# Nanobody replacements against the Paenibacillus spike base protein

The target is a Paenibacillus spike base protein of the RCAP_Rcc01079 family, or possibly one domain of it.

Target sequence: MSTRMSSRLDPLPVKQASDYVAVTPSDTADLPDGKCVGIYCGVGGDVAVVSPSGNAVTIKAVPAGVPLFLPAKRIKATGTTATNILALY

Starting nanobody, numbered sequentially along the chain: QVQLVESGGGLVQPGGSLRLSCAASGRFLGGLSINWVRQPPGKGLEWVSGIIWSTGVMVYADSVEGRFTIIRDNDKKMVYLQMTSLKTEDTAVYYCAKDWGRISFEVEYLDSEGQGTQVTVSS

Here is the predicted structure of the unmutated complex.
Amino acid sequence: MSTRMSSRLDPLPVKQASDYVAVTPSDTADLPDGKCVGIYCGVGGDVAVVSPSGNAVTIKAVPAGVPLFLPAKRIKATGTTATNILALY
Amino acid sequence: QVQLVESGGGLVQPGGSLRLSCAASGRFLGGLSINWVRQPPGKGLEWVSGIIWSTGVMVYADSVEGRFTIIRDNDKKMVYLQMTSLKTEDTAVYYCAKDWGRISFEVEYLDSEGQGTQVTVSS
């Protein structure tokens, strides 16, 4: 067996958010509304996150005004230079 | 469907550099991301880096940030992983994998068909 990652056959979610929640970045607290499905930055820059599985991950040079669909349970203060961040649900 | 073939692995010394290649073919759809994952000896798969094809946004695991650079060449439909300052803990089989509509940090959501390319960092 050579397969190491599964194929996903389920329909992908429609690429629109159900809700937008302002983020206060925190090195210690997870997002109060649970893991997000994306982020939006009013002012671009780097965004440091903790993934739902607990991995520390840096998103480089996020453009302002562009929703990015990636999951996070925490938006960290350390390493985040973007501002006016919304978590998308 | 997008098909991915990775190459470029080898044996390097600690502190060395190596560039992995991921050749993409087929039809590109919006929201495609190309990702590098690795499997160290005797361990599970670990996500390393990704790039959103349409925007060029690059994402790195903090363990490789500053040392690895993901590079997109749209004209050649290539993605590279430029690795520098390599450490023995970077030893792994590296795979390129795709995801649709998002970047997934979860290897279970990634789609890969390649056999991987071995990177060995050893004195």

All structures and effects here are computed predictions, and real binding may differ.

## The edge strand and CDR3

The first design combines V59E, E108R and Y109N, and the model predicts a weaker interface. Binder V59 originally rests against target I59, while E108 only grazes target S6 and Y109 has no lasting contact. The variant cannot be placed reliably, so a mismatch between glutamate and the hydrophobic I59 is only a plausible cause. The starting nanobody remains the parent sequence.

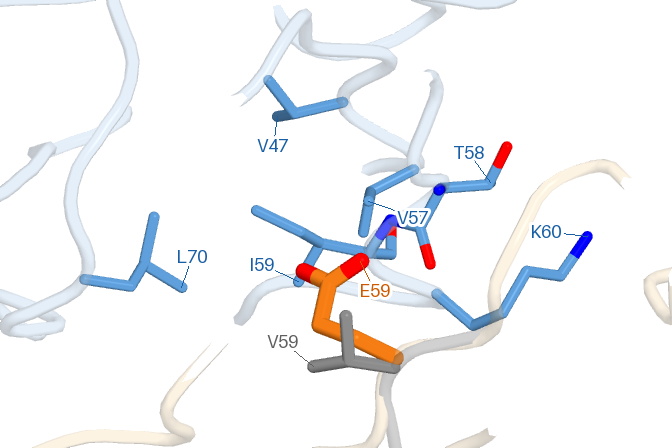
V59E overlaid on the earlier pose near target V57, I59 and L70, with the old side chain gray, the new one orange and target residues blue. Throughout, dashed lines are the polar contacts of just the one model drawn; a bond that most other predictions lack is treated as absent in the text.

With F105Y alone, predicted binding appears greatly enhanced. The binder's phenylalanine lies against target S51, V57 and P71. Tyrosine keeps those contacts, reaches target P52 and hydrogen bonds to the P71 backbone. Its hydroxyl probably adds a polar anchor to a ring that already fits. This becomes the parent sequence.

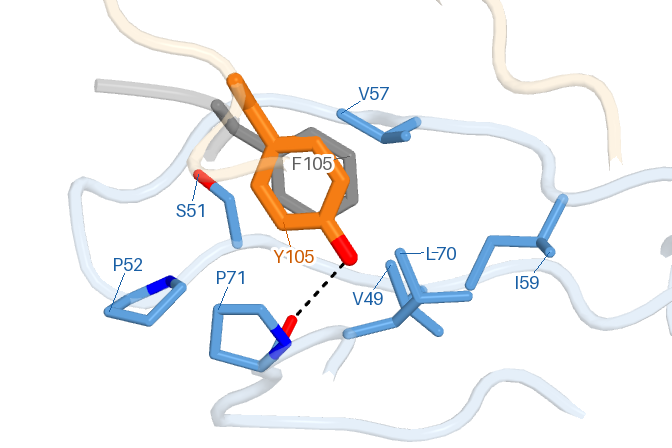
F105Y among target S51, P52, V57 and P71.

As far as modelled binding goes, G30E, S33M, T55L and M58T together are beneficial. Binder M33 now brushes target L70, and L55 brushes target V66 as well as L68, while E30 makes no stable contact. Binder position 58 keeps its backbone hydrogen bond to target K60 but stops packing against it, and Y105 loses target P52. Better coverage of a hydrophobic patch may outweigh those losses, though no single replacement can be credited. All four carry forward.

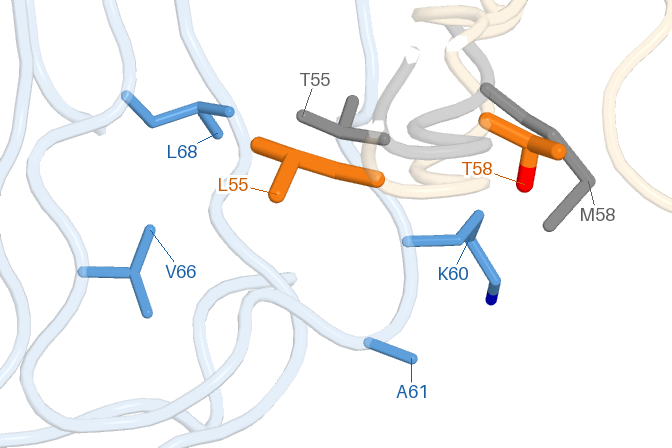
M58T and T55L beside target K60, V66 and L68.

The model says R102Y, Y105F, L110F and D111T greatly weaken the interface. Binder Y102 settles against target K15, and F110 gains a backbone hydrogen bond with target M5. However, F105 loses both the packing and the hydrogen bond at target P71, and T111 gives up a salt bridge to target R8. The losses seem to dominate, and the parent sequence stays.

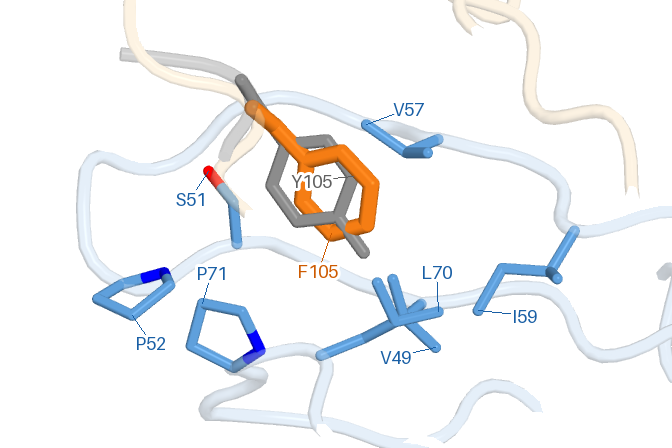
Y105F with target S51, V57, L70 and P71.

In the presence of T58Q, G101L and Y105V, predicted binding falls sharply. Binder Q58 retains the backbone bond to target K60, while L101 loses glycine's light contact with target K15 and F69. V105 reaches only target V57, where tyrosine also covers S51, L70 and P71. Valine is probably too short to span this surface.

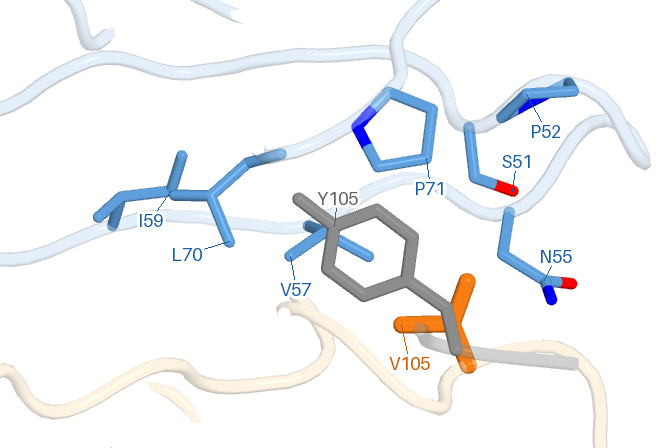
Y105V facing target S51, V57, L70 and P71.

For binding the target, M33I, Y105V and V107M are expected to be strongly detrimental. In the parent sequence, M33 and V107 only skim target L70 and M5, respectively, so losing the well-connected tyrosine is the likeliest problem. The model finds no dependable pose in which to check that.

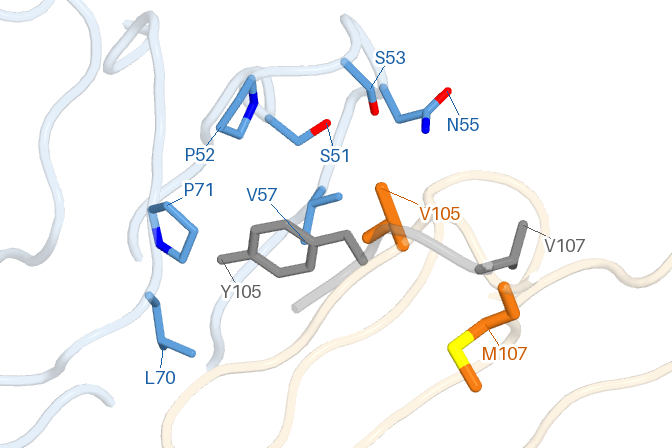
Y105V and V107M, shown with target S51, P52, V57 and P71.

## Around CDR2 and the paired backbones

According to the model, T58I, R102S and Y109I weaken the interface. Binder I58 keeps the backbone bond to target K60, and I109 stays unengaged. Position 102 still grazes target K15 and trades a faint contact with P71 for one with F69. Binder V59 even gains packing against target V57, so the contacts do not explain the decline.

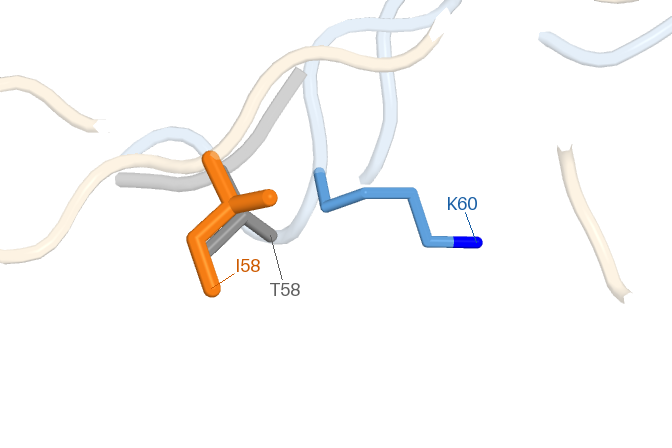
T58I next to target K60.

With L29Y, V57M and R102L, computed binding appears much diminished. In the parent sequence, binder V57 sits against target L68, L29 lightly meets target L12, and R102 skims target K15 and P71. No trustworthy pose emerges for the variant. The larger side chains may crowd the surface, or the arginine's charge may matter, but this design cannot separate the two.

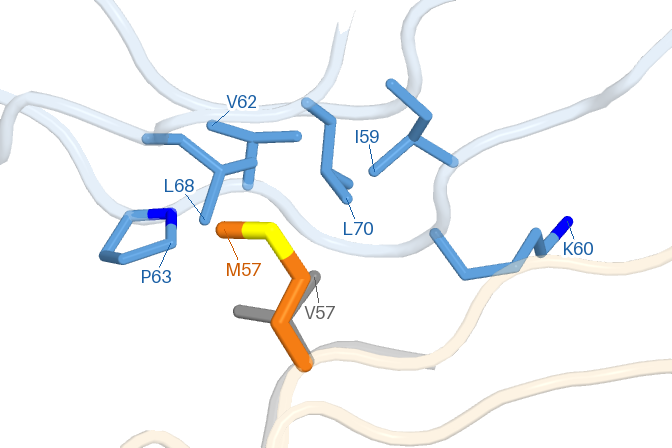
Binder V57M overlaid on the earlier pose, near target I59, P63 and L68.

In terms of predicted binding, L55V, T58S and V107K are detrimental. Binder S58 preserves the backbone bond to target K60, but V55 loses touch with target V66 and L68, and K107 with target M5. The nanobody shifts, bringing its I103 against target P71 and its E106 against target P52 and S53. The lost hydrophobic contacts, though light, may help set its orientation.

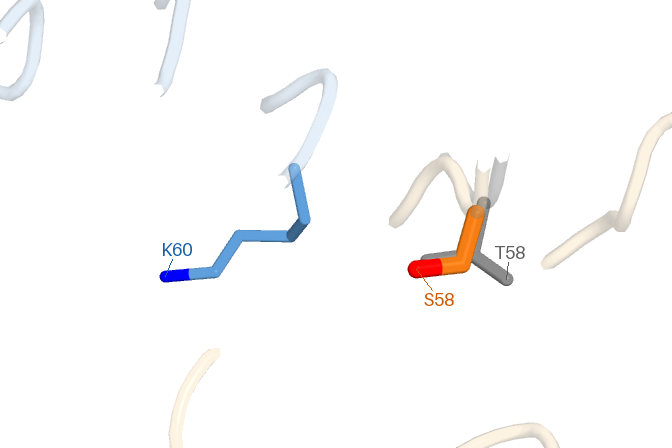
T58S next to target K60.

## CDR3 and the target loops

The model predicts that E106Y alone weakens the interface. The binder's glutamate hydrogen bonds to the backbone and side chain of target S53, whereas tyrosine simply leans against P52 and S53. The pose moves, and binder Y105 loses its bond to target P71. This loop seems better served by a hydrogen bond acceptor than by aromatic bulk.

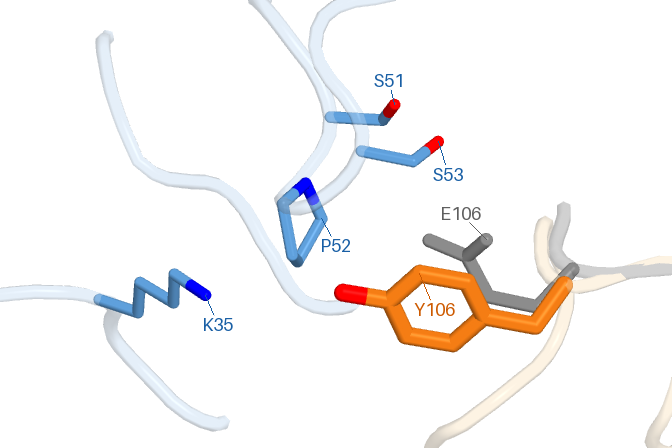
E106Y beside target S51, P52 and S53.

In the presence of G31N, Y105F and D111T, modelled binding appears diminished. Binder position 31 has no stable contact either way. F105 lets go of target P71, and T111 loses the salt bridge to target R8. New packing of binder V59 against target V57, and of binder E106 against target S53, apparently does not compensate.

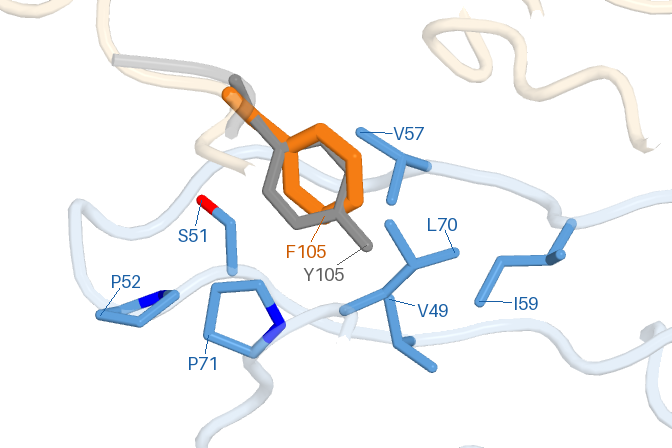
Y105F among target S51, V57, L70 and P71.

As for Y105F, E106L and D111L, their expected effect on binding is severely detrimental. They strip the binder of the polar groups that engage target P71, S53 and R8, respectively. That combined loss is a reasonable explanation, although the variant's placement is too uncertain to read new contacts.

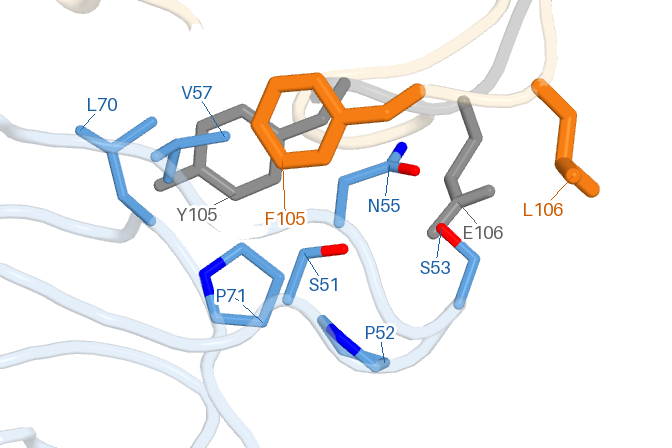
Y105F and E106L near target P52, S53 and P71.

The model says W100R, Y105F, L110F and D111T leave a far weaker interface. Binder position 100 has no persistent partner before or after, and F110 loses leucine's faint contact with target M5 and S6. The pose shifts and binder E106 packs against target S53, but the links to target P71 and R8 disappear again, which probably contributes.

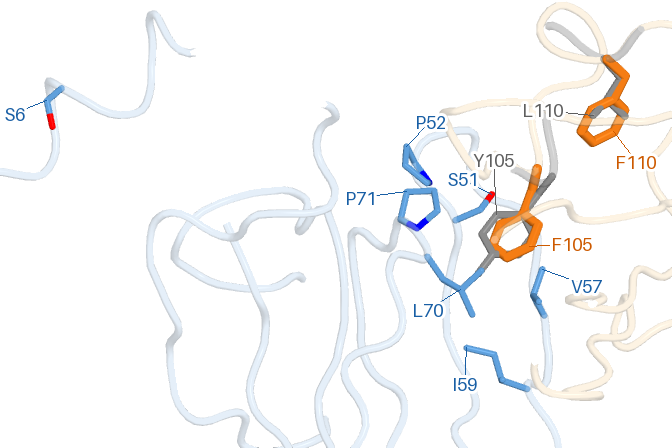
Y105F and L110F with target S6, V57, L70 and P71.

With M33S, L55T, T58M and Y105F, predicted binding is greatly reduced. This design restores the starting sequence apart from G30E. The backbone bond to target K60 survives a shift in pose, but binder positions 33 and 55 lose their light hydrophobic contacts. F105 keeps the ring's packing without the hydrogen bond to target P71, consistent with a role for the hydroxyl.

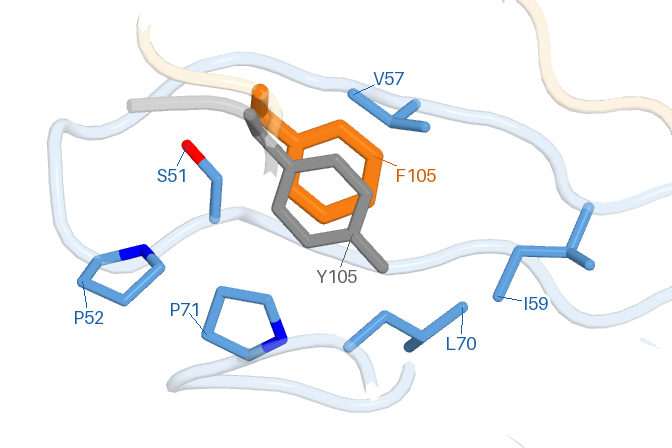
Y105F beside target S51, V57, L70 and P71.

## The flanks of CDR3

As far as computed binding goes, L110F is about neutral. The binder's leucine grazes target M5 and S6, and phenylalanine packs more fully against M5. That segment lies near the target's N terminus and may be too flexible to reward extra packing. The parent sequence keeps L110.

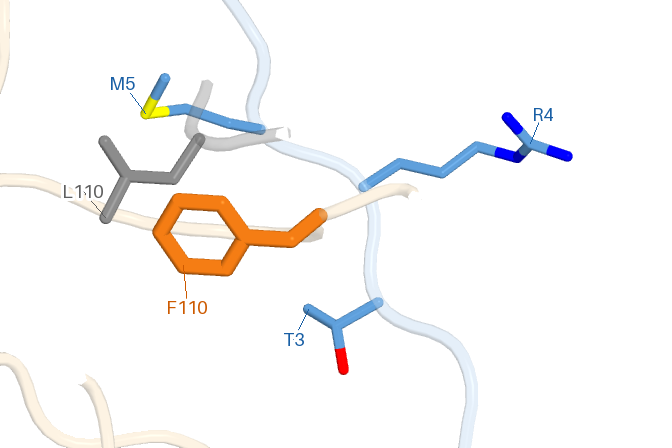
L110F near target T3, R4 and M5, with the earlier binder overlaid on the new pose.

The model predicts that D99S, I103F and S104A strengthen the interface. Binder position 99 has no steady partner in either form, F103 loses a slight contact with target P71, and A104 skims target L70 and P71 as serine does. These contacts do not account for the gain, which might come from the shape of CDR3. All three replacements are kept.

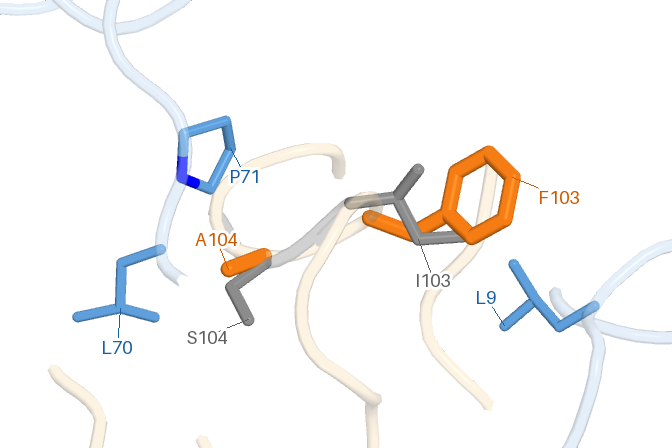
I103F and S104A with target L9, L70 and P71.

## The whole interface

That last design is the best overall, with a confidently modelled interface and far better predicted binding than the start. It carries G30E, S33M, T55L, M58T, D99S, I103F, S104A and F105Y.

Final sequence: QVQLVESGGGLVQPGGSLRLSCAASGRFLEGLMINWVRQPPGKGLEWVSGIIWSLGVTVYADSVEGRFTIIRDNDKKMVYLQMTSLKTEDTAVYYCAKSWGRFAYEVEYLDSEGQGTQVTVSS

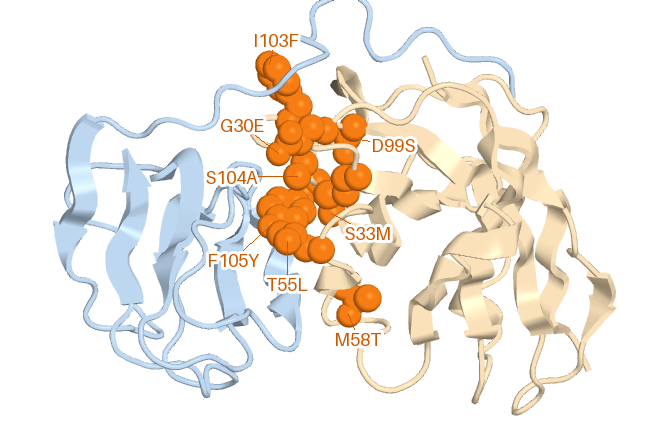
The final complex, with the target pale blue, the binder pale orange and side chains that differ from the start as orange spheres.

The predictions favor backbone pairing along the target's strand, with binder T58, Y60 and D62 bonding to target K60, T58 and A56, respectively. The bond from position 58 persists with every side chain tried. Acidic binder residues reinforce the pairing, D62 with target K76 and E65 with target K60. Beside it, hydrophobic side chains fit: binder W47 on target V57, V59 on target I59, and binder M33, I52 and V57 over target L68 and L70. Further out, binder L29 and W100 meet target L12 and P13, and Y95 bonds to the backbone of target M1.

The clearest preference is for tyrosine at binder position 105, spanning target S51, V57, L70 and P71. Its hydrogen bond to P71 is not among the final design's contacts, so that bond may be only part of its advantage. At binder position 106, glutamate bonded to target S53 is favored over tyrosine.

The predictions argue against phenylalanine or valine at 105 and give no reward for phenylalanine at 110. They also suggest keeping binder R102 and D111 and avoiding a negative charge at 59, though those changes appear only alongside other replacements.